Mutating an antibody Fv against UPF0102 protein BN3660_03481

The target, BN3660_03481 from Eubacteriales: MKNRKEQGRAGETAAASFLKKQGVRILLHNYQCRWGEIDLIGQEENTLLIVEVKTRTSSRQGYPCEAVDVRKQRKICRVYDHFRMERRLDDCQPVRFDVVEVVETVGGYYCRWIKNAFEYQGM

The starting antibody: VH: EVQLVQSGAEVKKPGESLKISCKGSGYTFTKHWLGWVRQMPGKGLEWMGDIYPKKSATTYSEKFKVQVTISADKSISTAYLQWSSLKASDTAMYYCARLQSRILISPSNAQEYWGQGTLVTVSS VL: DIVMTQTPLSLSVTPGQPASISCRSSQSVLLSEGINLLHWYLQKPGQSPQLLIYKASNRASGVPDRFSGSGSGTDFTLKISRVEAEDVGVYYCSQLLTKPDTFGQGTKVEIK

Modelled complex:
Amino acid sequence: MKNRKEQGRAGETAAASFLKKQGVRILLHNYQCRWGEIDLIGQEENTLLIVEVKTRTSSRQGYPCEAVDVRKQRKICRVYDHFRMERRLDDCQPVRFDVVEVVETVGGYYCRWIKNAFEYQGM
Amino acid sequence: EVQLVQSGAEVKKPGESLKISCKGSGYTFTKHWLGWVRQMPGKGLEWMGDIYPKKSATTYSEKFKVQVTISADKSISTAYLQWSSLKASDTAMYYCARLQSRILISPSNAQEYWGQGTLVTVSS
Amino acid sequence: DIVMTQTPLSLSVTPGQPASISCRSSQSVLLSEGINLLHWYLQKPGQSPQLLIYKASNRASGVPDRFSGSGSGTDFTLKISRVEAEDVGVYYCSQLLTKPDTFGQGTKVEIK
Repeated sequence: MKNRKEQGRAGETAAASFLKKQGVRILLHNYQCRWGEIDLIGQEENTLLIVEVKTRTSSRQGYPCEAVDVRKQRKICRVYDHFRMERRLDDCQPVRFDVVEVVETVGGYYCRWIKNAFEYQGM
Repeated sequence: EVQLVQSGAEVKKPGESLKISCKGSGYTFTKHWLGWVRQMPGKGLEWMGDIYPKKSATTYSEKFKVQVTISADKSISTAYLQWSSLKASDTAMYYCARLQSRILISPSNAQEYWGQGTLVTVSS
Repeated sequence: DIVMTQTPLSLSVTPGQPASISCRSSQSVLLSEGINLLHWYLQKPGQSPQLLIYKASNRASGVPDRFSGSGSGTDFTLKISRVEAEDVGVYYCSQLLTKPDTFGQGTKVEIK
């Protein structure tokens, strides 16, 4: 069994590949600042996607995907606010906060895309 | 129609202060990045810094960071570029410019709208 | 800082003939596949700069189709298929990937 970091990186790679196949352009991986991290930043048409990747093994298959807790949601939004200022995005930019659940199986990775997993909680 | 109208030409002496302005109209002033660009006589363009008026958030080129202050007055849709003590080397044309609206995804957009420029002459 | 180098610095063109301007960056200005944060401006005599091309190859609103941009990474080209009198001025490339934003030295285009 891979350690949590190796499983996390493998899951993020699988999520990025899955989203690309769905027509999403991946802009950045692992965007970080002192407030935290965003796993993937992508683009679907005119909408900027802020994506949290949740990885689990097939032994947890059938369990509901855990919601992103409120503290994590606020942290992600704070990192997004930093990204906005760094990249000089304005308020006209549509944004959506999604989750991709990645389940590792013996045959590879299964991904489930949860659109609009939570609302922007801007400061 | 988007317009950026700058204050008029200035003739100053070294050591004097100066505040030049850029008034934006035809759009929601507070919701767009606006920046300043210097052009020394006979020279090219130099980015000085930007402001996002809604948040009063500024970024500066390190070259200009301690030499100028960028600010805005949201109530009159006006951005400012300010010197506390001018030098002869500050003689230049100064443009304000607004970044493209983020309808098309890109983390950094080009300067789409430009003011007419403010000529600042600093001589002894 | 990313240095933008333009060639030539001056170009004298017979009306109706093509023109080509090169811009080279000291570092890649590629954000992600297909997205280069490289822009072109024209400053006509006595005027403010105006945006011509954004993200390497996209014409700004109102820019004639005789203007085209191409390139990726560190090497970019602006082409004018048939130069007209109104195209006279100084052309600048610029990158906005890494602060500070930087401009090339400019290419002055004149009519012979």

The site centred on a target helix (F83 to R87) and the following loop (R88 to Q93), alongside strand residues R25, L27, L28, Q43 and L48. Antibody residues are marked HC (heavy chain) or LC (light chain) and numbered sequentially along each chain; unmarked residues are the target's. All structures and binding effects here were predicted, not measured. Each mutant was compared with the reference, the best design up to that point.

The first mutant was HC L104Y + LC K99M + LC D101N. HC L104 had grazed N46, LC K99 had hydrogen-bonded to the E86 backbone, and LC D101 had formed a salt bridge with R88. It ranked far lower. No reliable pose emerged, though neutralizing a partner of R88 may have contributed.

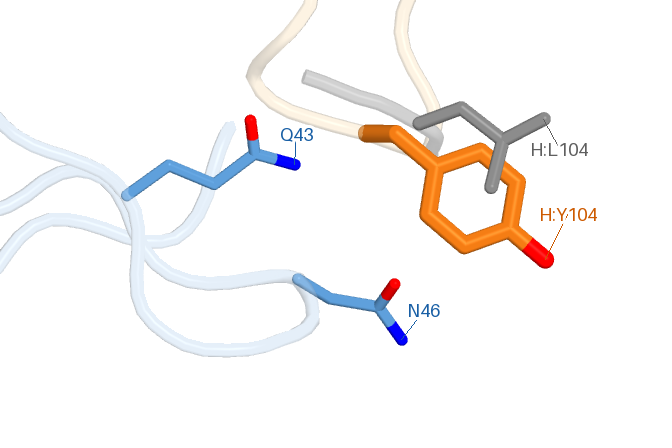
HC L104Y near Q43 and N46, with the old side chain gray, the new one orange and target residues blue. Throughout, dashed lines are the polar contacts of just the one model drawn; the description keeps to bonds found in a majority of the models.

LC G34K + LC I35V changed a glycine that skimmed R25 and an isoleucine that rested against it. The pair was predicted to be severely damaging. The complex could not be modelled confidently, but lysine beside arginine suggested charge repulsion.

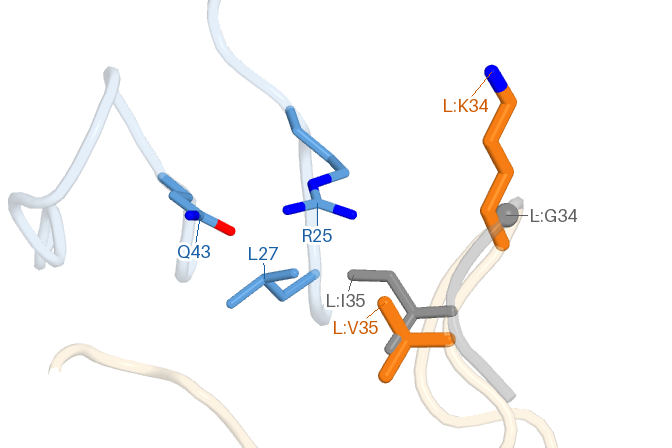
LC G34K + LC I35V beside R25, L27 and Q43.

HC Y52I + LC I35R replaced that same isoleucine and a tyrosine that lay against M85 and D90 and hydrogen-bonded to D91. This mutant ranked lower. Its pose was uncertain; another positive charge near R25 was a possible cause.

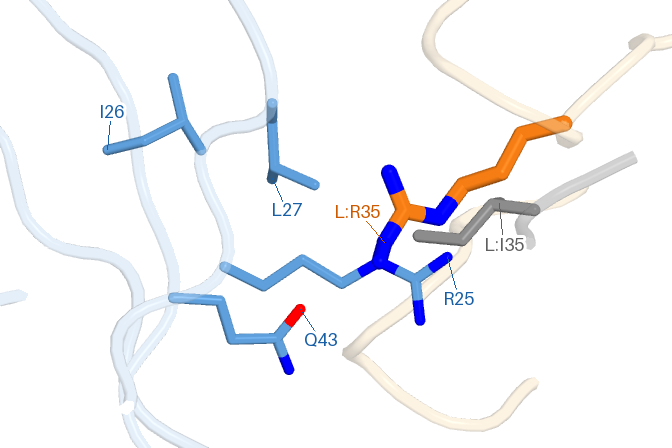
LC I35R with R25, I26, L27 and Q43.

In HC K54Y + LC S32L + LC L97Q, the original residues had supplied, respectively, a salt bridge to D91, contact with L27 and a backbone hydrogen bond to R87. The combination fell far below the reference. Without a dependable structure, losing the charge facing D91 was only a plausible explanation.

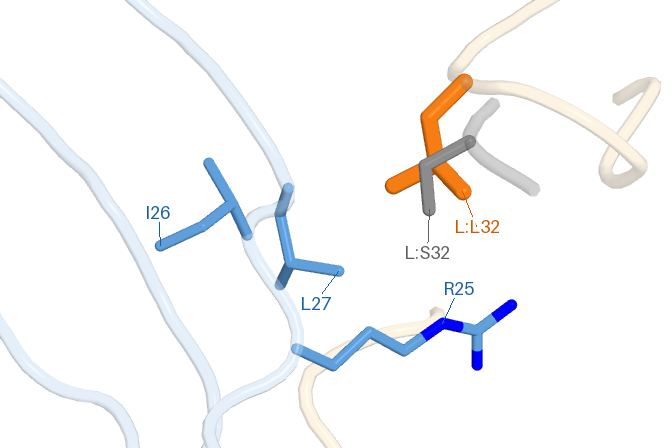
LC S32L alongside R25, I26 and L27.

HC K54S + HC K55Y + LC D101E altered the salt-bridge partners of D91 and R88, plus HC K55, which brushed M123. It was predicted to be strongly damaging and gave no trustworthy pose. Serine could not replace lysine's charge, and glutamate, although still acidic, may have been too long.

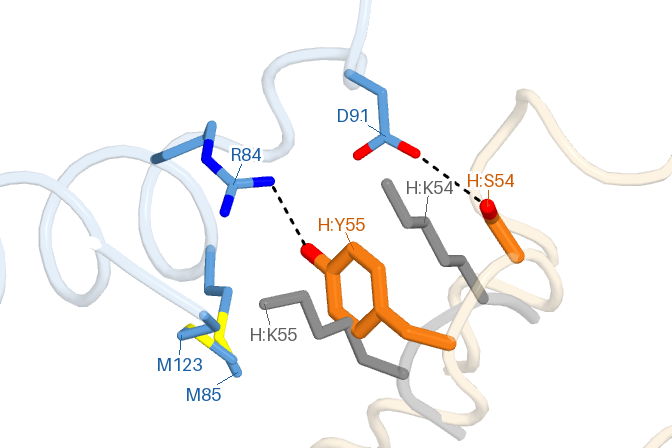
HC K54S + HC K55Y near R84, M85, D91 and M123.

Next came HC H32G + HC Y52D + LC L96D. The histidine had hydrogen-bonded to D90, the tyrosine had engaged M85, D90 and D91, and the leucine had lightly touched R87 and R88. The mutations were predicted to be tolerated, ranking about level, so the starting design remained the reference. Neither new HC residue held a steady contact, but LC D96 gained a salt bridge and a backbone hydrogen bond to R87, perhaps offsetting those losses.

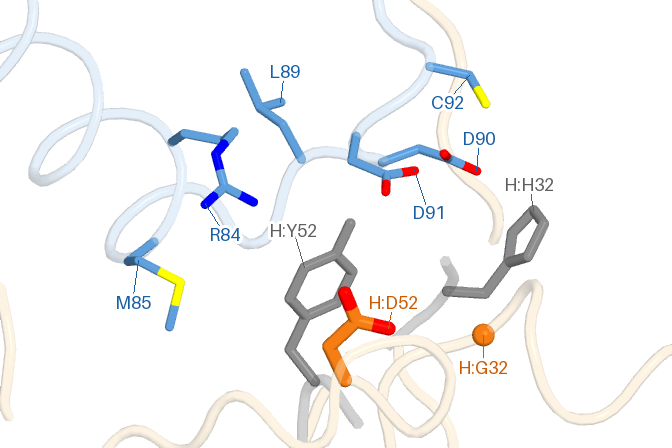
HC H32G + HC Y52D with R84, M85, D90 and D91.

HC I103L + LC G34D + LC L97V changed two residues in faint contact with N46 and R25, respectively, and one whose backbone bonded to R87. The mutant ranked higher and became the reference. LC D34 formed a salt bridge with R25, LC V97 kept the backbone bond, and HC L103 grazed R87, L89 and Q93. Although LC E33 lost its backbone bond to R25, the new charge pair probably helped; its share was not isolated.

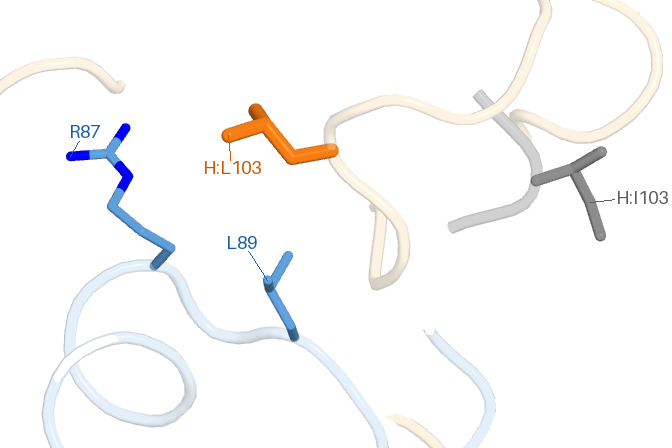
HC I103L near R87 and L89, with the old binder laid onto the new pose.

HC Q100I + LC L31F replaced a glutamine without steady target contact and a leucine that only just reached L27, L28 and R87. The pair was predicted to be advantageous and was carried forward. LC F31 settled against L28 and R87, suggesting that the broader ring filled this surface better. HC I100 made no lasting contact, but may have influenced its loop, where HC R102 now met R88 and HC I105 met L48.

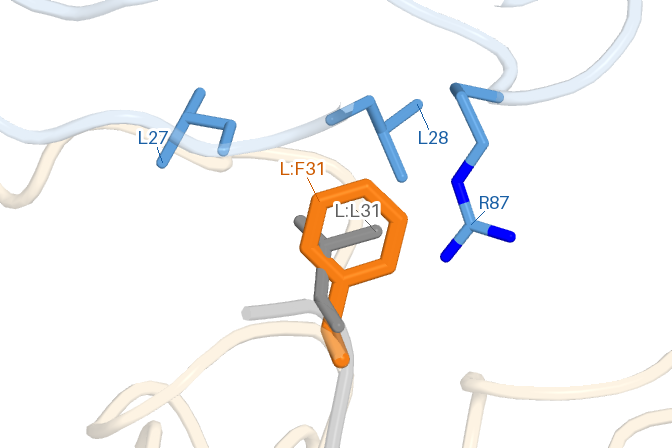
LC L31F beside L27, L28 and R87.

LC F31P + LC E33R + LC D34L exchanged that ring and two acids, then paired with K20 and R25, respectively. It ranked far lower. The proline made no steady contact, the arginine faced the similarly charged K20, and the leucine lay against L27 and R87. LC S32 and LC I35 also lost their packing, so both charge matching and loop shape probably suffered.

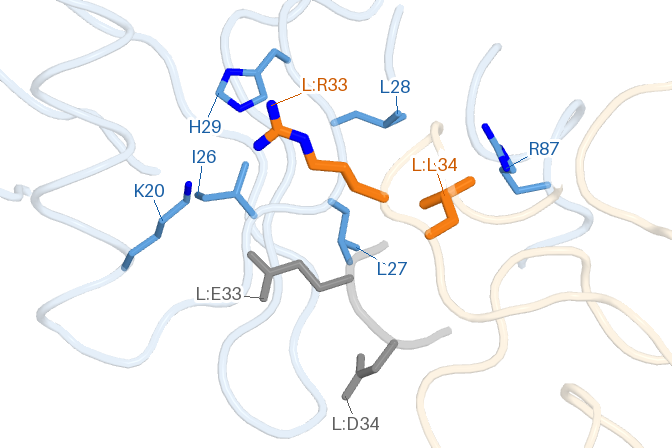
LC E33R + LC D34L near K20, L27 and R87, with the old binder laid onto the new pose.

In HC W33F + HC L104F + HC I105G, the tryptophan had contacted M85 and R88 and hydrogen-bonded to the L89 backbone. The leucine had touched F83, and the isoleucine Q43, N46 and L48. These mutations were predicted to be damaging. Both phenylalanines found packing, apparently too little to compensate for the lost indole hydrogen bond and the contacts that glycine could not supply.

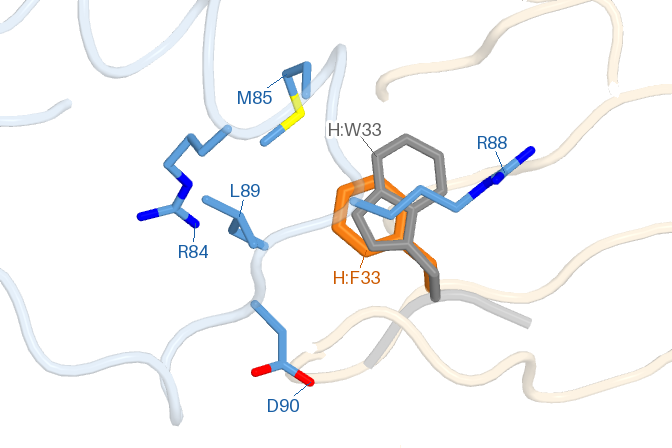
HC W33F with M85, R88, L89 and D90.

HC P53V + HC K54R + HC K55A replaced a proline lacking steady contact, the lysine paired with D91 and the lysine resting on M123. Ranking higher, this mutant became the reference. HC R54 kept the salt bridge and added a hydrogen bond to the M123 backbone, despite the positive R84 nearby. Arginine's branched polar tip may explain the gain, although the valine and alanine, with little target contact, could have acted through loop shape.

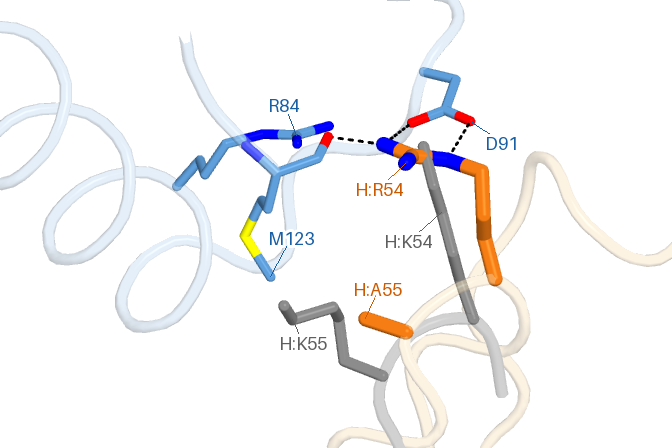
HC K54R + HC K55A beside R84, D91 and M123.

HC R54M + HC S101Q + LC L96E changed that arginine, a serine against L89 and a leucine at the fringe of R87 and R88. The result ranked lower. HC Q101 added a hydrogen bond to the R87 backbone, but HC M54 merely brushed D91, and LC E96 formed no salt bridge. Losing the arginine's polar bonds likely outweighed the gains.

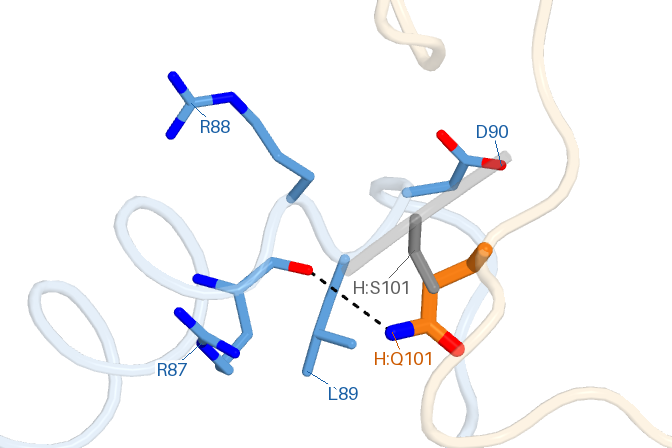
HC S101Q near R87, R88, L89 and D90.

HC L99Q + LC S32R altered residues that lay against R88 and L27, respectively. The prediction was that this would be highly damaging. HC Q99 scarcely reached R88, and while LC R32 still touched L27, HC L103 no longer did. Weaker nonpolar packing and extra positive charge near R25 were both possible causes.

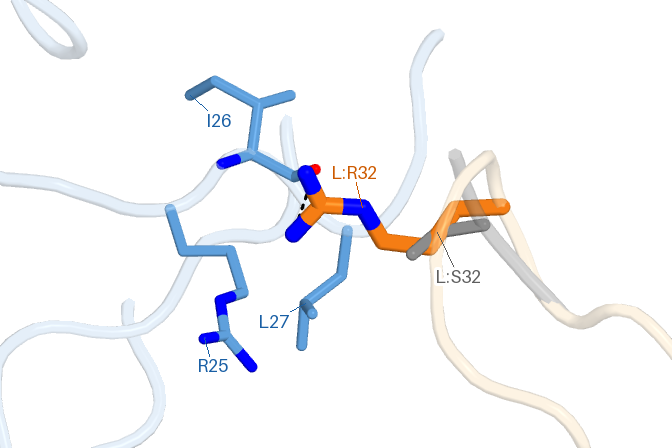
LC S32R with R25, I26 and L27.

In HC A57V + HC L103Q + HC S106N, the alanine had touched M85 and the serine N46, while the leucine by then sat among L27, F83, R87 and L89. The mutant was predicted to be tolerated, ranking about the same, and was not kept. HC V57 stayed on M85, HC Q103 disengaged and HC N106 grazed N46. New contacts, including HC L104 with F83, may have compensated.

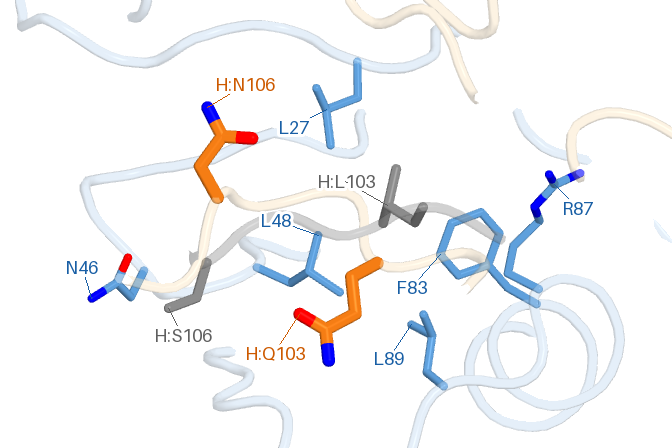
HC L103Q + HC S106N near L27, N46, F83, R87 and L89.

HC R54Y + HC I105N replaced the arginine bonded to D91 and M123 and the isoleucine lying across Q43, N46 and L48. It ranked lower. The tyrosine only skimmed M123 and the asparagine N46, suggesting a cost from the lost salt bridge, the lost packing or both.

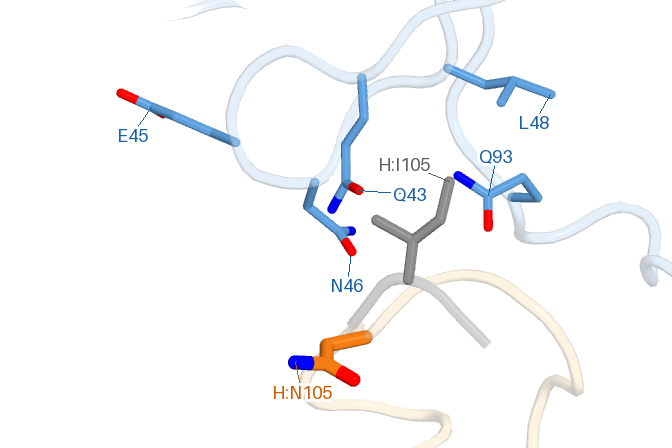
HC I105N beside Q43, N46 and L48.

HC L103H + LC F31L + LC D101L changed the leucine among L27, F83, R87 and L89, the ring on L28 and R87, and an acid paired with R88. This was predicted to be severely damaging. No convincing pose was available to explain it, though removing a countercharge to R88 was again a suspect.

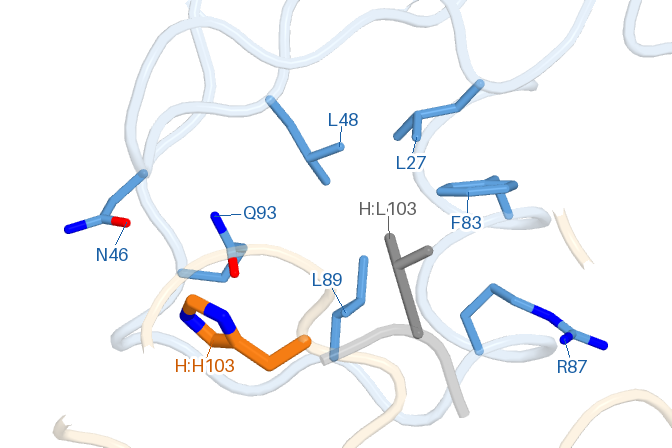
HC L103H near L27, F83, R87 and L89, with the mutant laid onto the reference's pose.

The best design combined HC P53V + HC K54R + HC K55A + HC Q100I + HC I103L + LC L31F + LC G34D + LC L97V. It ranked far higher than the start, with a confidently predicted interface.

Its sequence: VH: EVQLVQSGAEVKKPGESLKISCKGSGYTFTKHWLGWVRQMPGKGLEWMGDIYVRASATTYSEKFKVQVTISADKSISTAYLQWSSLKASDTAMYYCARLISRLLISPSNAQEYWGQGTLVTVSS VL: DIVMTQTPLSLSVTPGQPASISCRSSQSVLFSEDINLLHWYLQKPGQSPQLLIYKASNRASGVPDRFSGSGSGTDFTLKISRVEAEDVGVYYCSQLVTKPDTFGQGTKVEIK

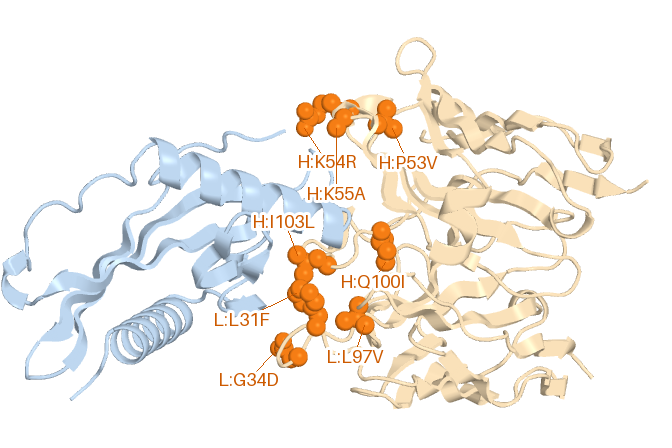
The whole final complex, with the target pale blue, the binder pale orange and side chains that differ from the start as orange spheres.

The predictions favored complementing this target's charges: aspartates at HC 50 and LC 101 for R88, aspartate at LC 34 for R25, and a basic residue, preferably arginine, at HC 54 for D91. Around these, they favored tryptophan at HC 33 against M85 and R88, phenylalanine at LC 31 against L28 and R87, and aliphatic side chains at HC 99, HC 105 and LC 35. HC Y52 and HC L103 made broad contacts but appeared replaceable when other contacts compensated.

The predictions disfavored adding positive charge at LC 32 to 35, removing it at HC 54, or replacing LC D101, even with glutamate. Because every mutant carried several mutations, each single-position preference remained an inference.